User: The target is a glutaredoxin domain-containing protein from unclassified Candidatus Bathyarchaeota: MFILTLYEVGLALKAIVYTTPTCPNCKVLERFLNELGVEYEEKNMLDLDVQTELIMMDVFTTSAPILRVGDKFLTIKELFNGGKLNVRLIKDVLGVEGSG

The starting design is a 91-residue minibinder: SPNSYRLVFVRSLTIRRGGRRYTVNVIFARRSDGRLWIVLRVRELDRGKEKHSKYPAHLFERLRKRNPSEEEYREVADELAREAVRELAAQ

Here is the predicted structure of the unmutated complex.
């Protein structure tokens, strides 16, 4: 059964990657997003304003990277499984492959 | 945005305890609904232990009035910072 309309399928979700200056896992995530052609904004977690933004949204992790898509946050524990990028979860959140 | 806020007061401290150095940022943020929140970051510099927290400001009697003074903010921030350092140091 299919309920979604064509215009809902076409909506783009804003992506934000929260990083720190020396962050190998951030580079892995960003390379993947670039390969997917996903547009995203990058924010530095060392900035006090960025830390405040995250904490005010109840994101208390101190480890980069964090991926935000709309209202959803994926932290390092969710982004990486056994040291490898969780490609299926990330694509699902981004809406790139609706494998459905 | 229902989640919008603005910063009302910011206090940054360096605290020395037990031969260790801690930085603490205490940020008082007012949400659009008028409620005041305290955002807290504490970090031990040498080993990099850190913790981020958020508290409702009404936990502190001095902050339950409409316009707390800068000294009242500073007093609460300093009390919270010392407690946060003790807690982090005990981990």

How does it sit?

Expert: It lays four strands across a target helix and the adjoining loop. Binder residues Y5, A29, R31, W37, V39 and K54 surround target M56. Binder N25 and I27 meet target L48, while binder E50 and H52 reach target T62. All structures and outcomes here are computed predictions, with no assay behind them.

User: Each step is judged against the best design so far, the reference. Does the binder swap R41→M improve affinity?

Expert: Yes, predicted affinity improves, and this becomes the reference. On strand 3, arginine touches and hydrogen-bonds to target Q51. Methionine gives up the bond but lies against target L48, Q51, T52 and I55, and binder H52 also reaches Q51. A flexible nonpolar chain probably suits this partly greasy helix face better.

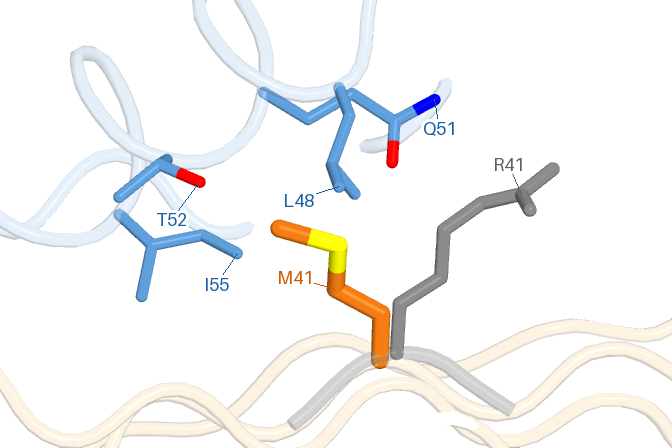
R41→M beside target L48, Q51, T52 and I55, with the old side chain gray, the new one orange and target residues blue. Here and below, any dashes link polar atoms that lie close in one sampled model; the text counts only contacts that most of the models share.

User: Up, down or flat: binding after Y5→L?

Expert: Sharply down, in the prediction. On strand 1, tyrosine rests against target T52 and M56. With leucine, no reliable binding arrangement emerges, which suggests that being hydrophobic is not enough here.

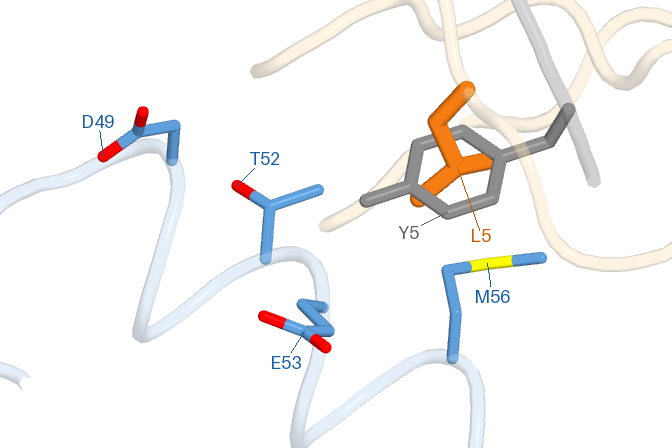
Y5→L with target D49, T52, E53 and M56.

User: Is binding lower or higher after W37→V?

Expert: Lower, as modelled. Both side chains touch target M56 from strand 3, but the much smaller valine probably covers it less fully. Binder H52 also loses its contact with target F60.

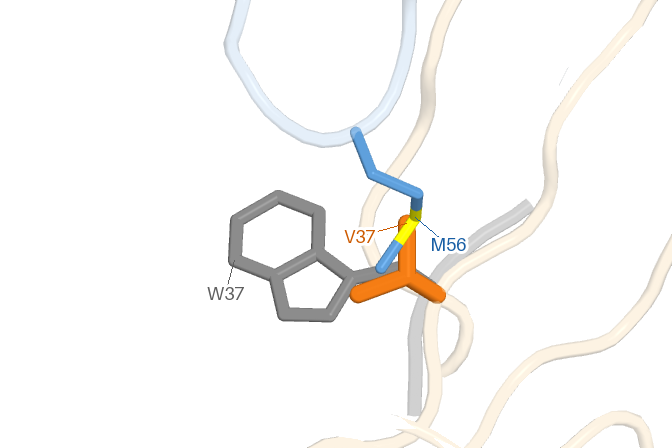
W37→V beside target M56.

User: True or false: with Y5→A, the design binds less well than the reference.

Expert: True, it is predicted to bind far less well. Alanine removes the ring that meets target T52 and M56, and the binder can no longer be placed with confidence.

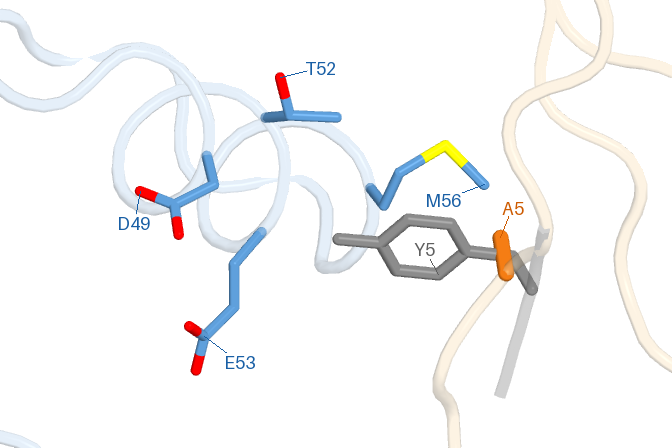
Y5→A laid onto the earlier design's pose, with target D49, T52, E53 and M56.

User: Does I27→V improve affinity?

Expert: No, computed affinity is about steady, so isoleucine stays. It sits against target L48 and T52 from strand 2, whereas the shorter valine only grazes them. That bit of packing seems to contribute little.

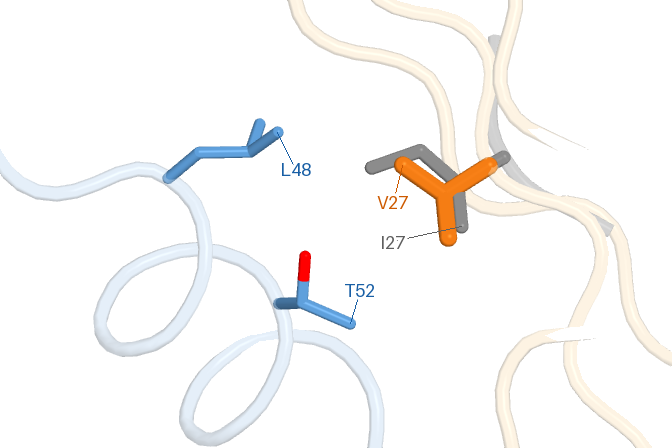
I27→V near target L48 and T52.

User: Is binding up, down or flat after Y5→S?

Expert: Predicted binding is far down. Small, polar serine leaves the binder's placement uncertain. Since leucine and alanine also fail, the likely need is tyrosine's broad ring against target T52 and M56.

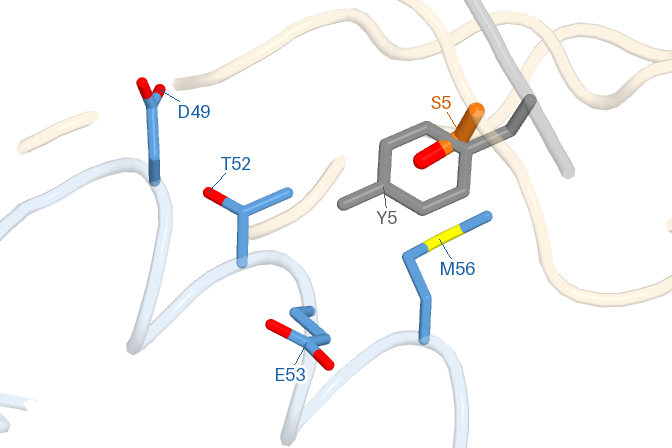
Y5→S with target D49, T52, E53 and M56.

User: Does K54→G make binding lower or higher?

Expert: Much lower, by prediction, with no dependable pose. From strand 4, lysine lies along target I55, M56 and F60, hydrogen-bonds to the M56 backbone and forms a salt bridge with target D58. Glycine has no side chain to do this and may also loosen the strand.

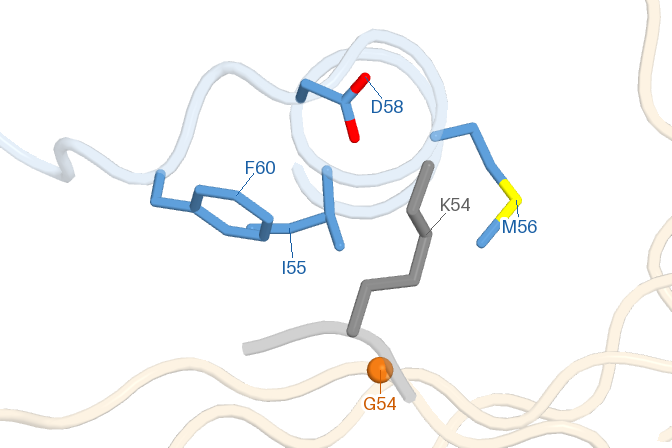
K54→G with target I55, M56, D58 and F60.

User: True or false: H52→L + Y55→K weakens binding.

Expert: True, modelled binding falls steeply and the pose is unresolved. Both sit on strand 4, where histidine touches target Q51, I55, F60 and T62, while tyrosine has no lasting target contact. This step cannot divide the blame between them.

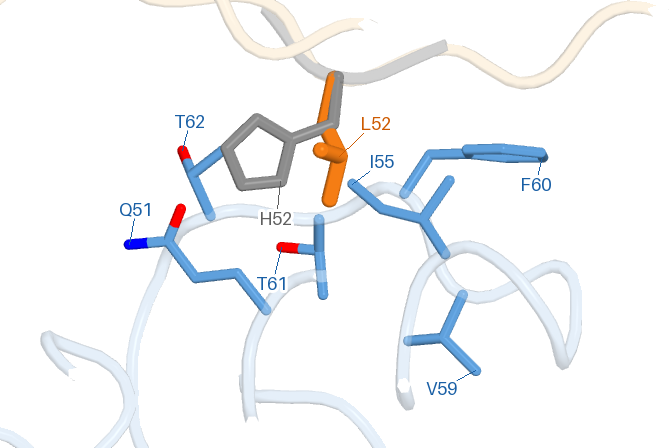
H52→L laid onto the earlier design's pose, with target Q51, I55, F60 and T62 among the residues drawn.

User: Tell me whether H52→M improves affinity.

Expert: No, predicted affinity drops greatly, and no trustworthy pose remains. Histidine spans the target's helix and loop, and a flexible methionine may be a poor substitute for its compact, polar ring.

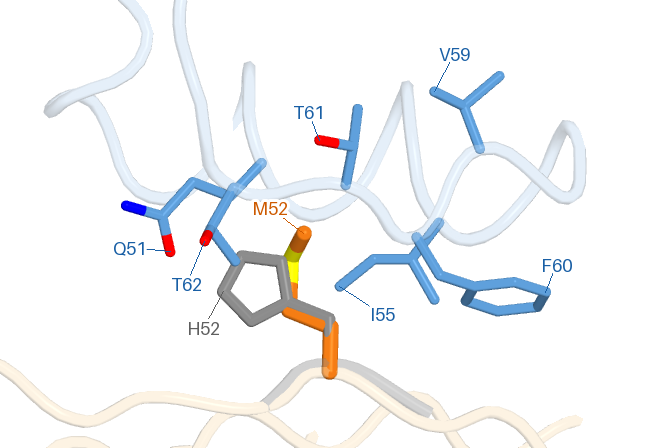
H52→M laid onto the earlier design's pose, near target Q51, I55, F60 and T62.

User: Up, down or flat after I27→R?

Expert: Far up, in computed binding, making this the reference. Arginine keeps isoleucine's contacts with target L48 and T52, and adds a salt bridge to target D49 and a hydrogen bond to T52. Those polar links plausibly explain the gain. Nearby, binder V39 picks up contact with target T52 as binder M41 loses it.

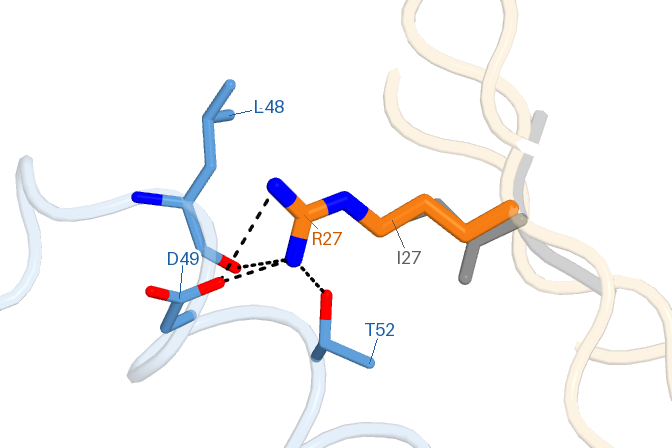
I27→R with target L48, D49 and T52.

User: Is binding lower or higher with N25→D?

Expert: Neither; the prediction is essentially the same, and the swap is not kept. Asparagine and the similarly shaped aspartate both lean on target L48 from strand 2, apparently with little regard to charge.

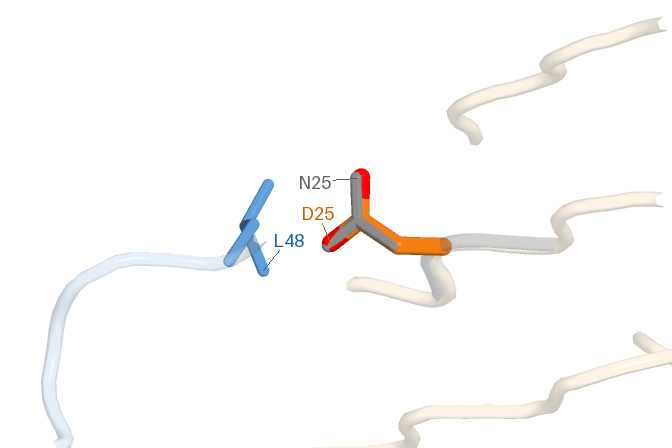
N25→D beside target L48.

User: True or false: R27→K + R43→Y binds less well than the reference.

Expert: True, expected binding is far weaker, with no convincing placement. Lysine keeps the charge but may not reproduce arginine's links to target D49 and T52. Binder R43, on strand 3, has no consistent target contact, yet its replacement could matter too, so neither swap can be singled out.

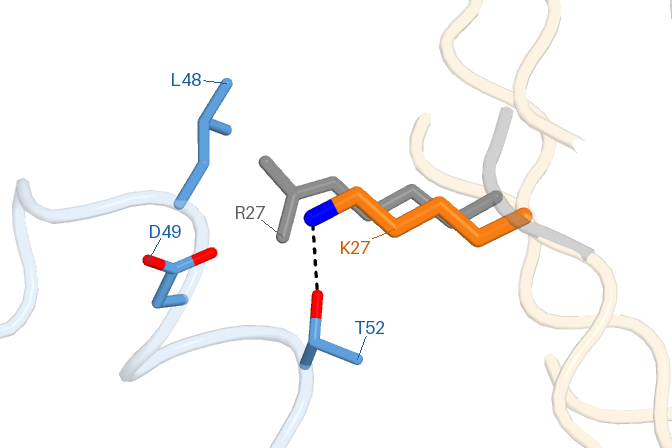
R27→K with target L48, D49 and T52.

User: Does S12→A + E50→Q improve affinity?

Expert: Yes, predicted affinity improves, and both swaps enter the reference. Binder position 12, on strand 1, makes no stable target contact either way. On strand 4, glutamine touches target T62 as glutamate does. The pair removes a negative charge, but the contacts do not explain the gain or show which swap supplies it.

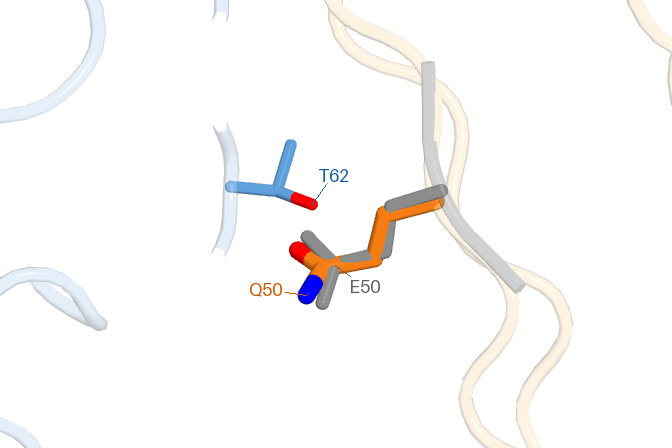
E50→Q beside target T62.

User: Up, down or flat with H52→L alone?

Expert: Down, as modelled. Leucine retains contact with target I55, F60 and T62 but loses target Q51. Histidine's ring may be better suited to reaching that polar neighbour.

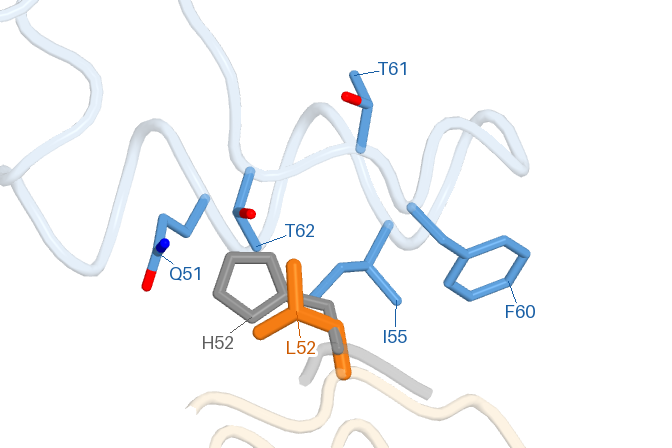
H52→L with target Q51, I55, F60, T61 and T62.

User: On this reference, is binding lower or higher after N25→D?

Expert: Neither; computed binding again hardly moves. Either side chain touches target L48, and asparagine stays.

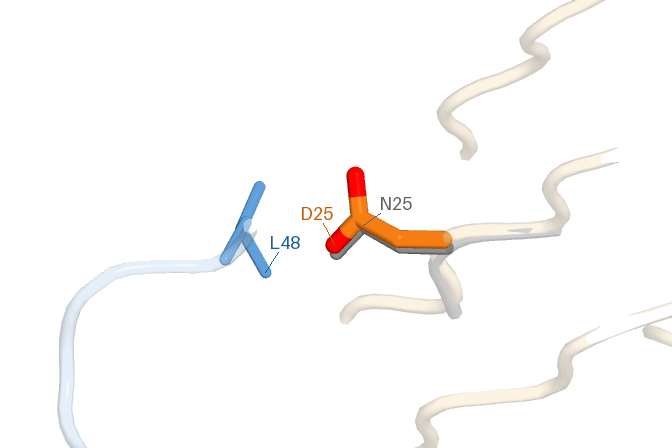
N25→D next to target L48.

User: True or false: M41→S weakens binding.

Expert: True, and the predicted loss is large. Serine hydrogen-bonds to target Q51 but gives up methionine's packing against target L48, Q51 and I55. Arginine and serine both bond to Q51 and both trail methionine, so nonpolar coverage appears to matter more.

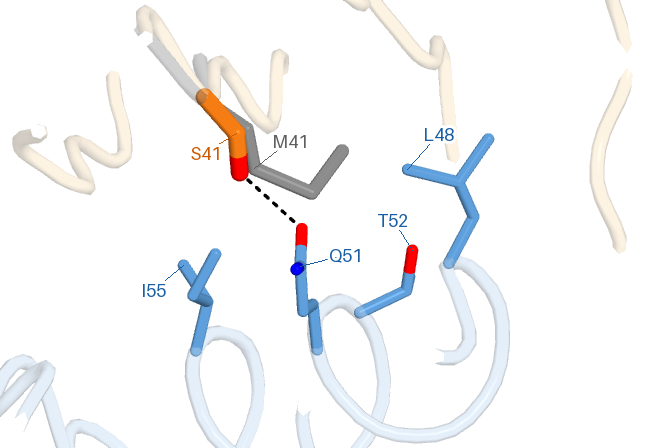
M41→S with target L48, Q51, T52 and I55.

User: Does affinity improve with N25→D + H52→L?

Expert: No, modelled affinity drops. Aspartate keeps the contact with target L48, while leucine again loses target Q51. The single swaps on this reference point to H52→L as the cause.

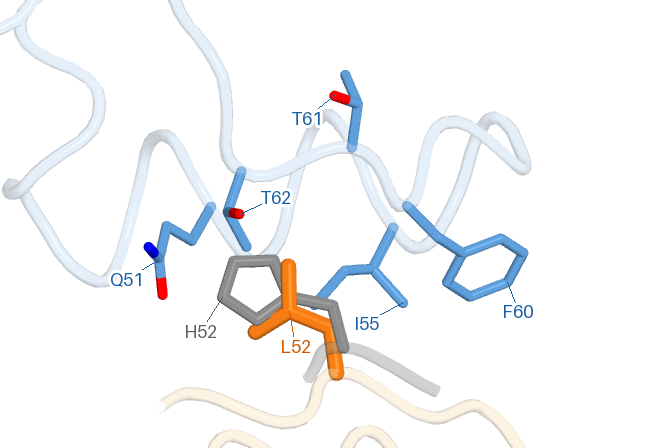
H52→L among target Q51, I55, F60, T61 and T62.

User: Up, down or flat: binding after S4→D?

Expert: Flat, by prediction, so the reference stands. This binder loop position has no persistent contact with the target before or after.

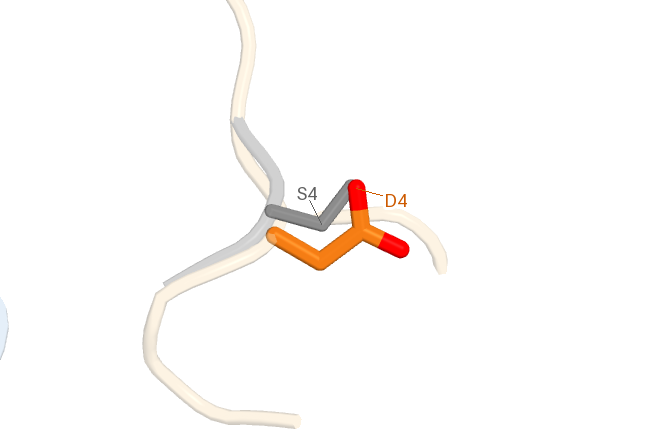
S4→D, with no target residue close enough to draw.

User: Is binding lower or higher after V8→I + H52→L?

Expert: Lower, as computed. Binder position 8, on strand 1, has no regular target contact with either side chain. Binder Y5 gains a contact with target E53, but leucine again misses target Q51. The result resembles H52→L alone, with no sign of rescue by V8→I.

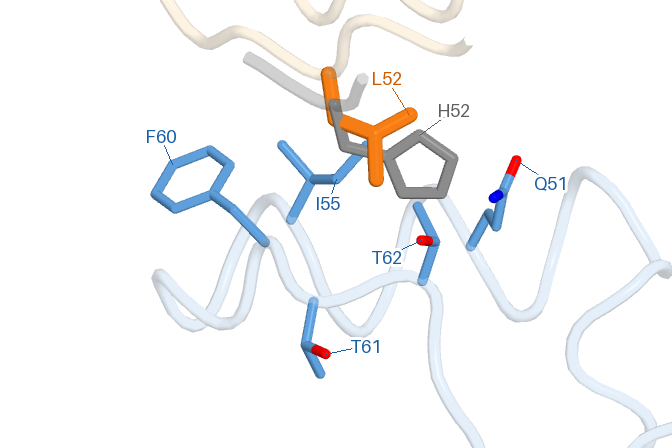
H52→L near target Q51, I55, F60, T61 and T62.

User: Which design is best overall?

Expert: The one carrying S12→A + I27→R + R41→M + E50→Q, which has a confidently modelled interface and is predicted to bind far better than the start: SPNSYRLVFVRALTIRRGGRRYTVNVRFARRSDGRLWIVLMVRELDRGKQKHSKYPAHLFERLRKRNPSEEEYREVADELAREAVRELAAQ

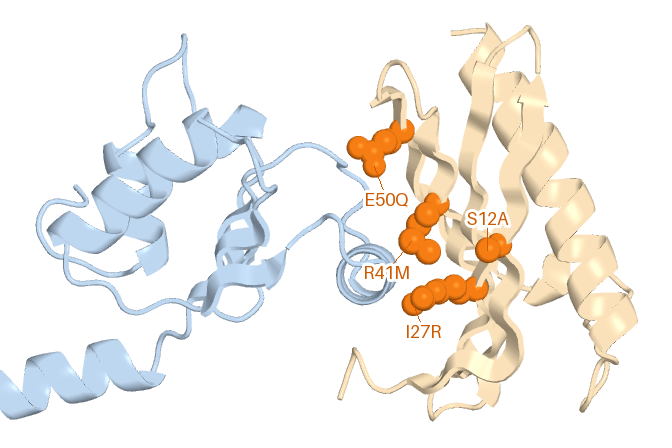
The whole final complex, with the target pale blue, the binder pale orange and side chains that differ from the start as orange spheres.

User: What does this target want from a binder?

Expert: The predictions favor a sheet that covers the target helix from L48 to M56, with positive side chains meeting the acids near either end. On the binder, that means aromatic Y5 and W37 against target M56, nonpolar M41 across target L48, Q51 and I55, and H52 spanning helix and loop. Binder R27 and K54 each combine packing, a hydrogen bond and a salt bridge, the bridges going to target D49 and D58 respectively.

Binder A29, R31 and V39 also surround target M56, though no swap tests them. Binder A12 and Q50 are supported only as a pair, and positions 4 and 25 tolerate aspartate without benefit. The predictions argue against shrinking the binder's rings at 5 and 37, putting serine or arginine at 41, stripping the side chain from 54, or trading H52 for leucine or methionine.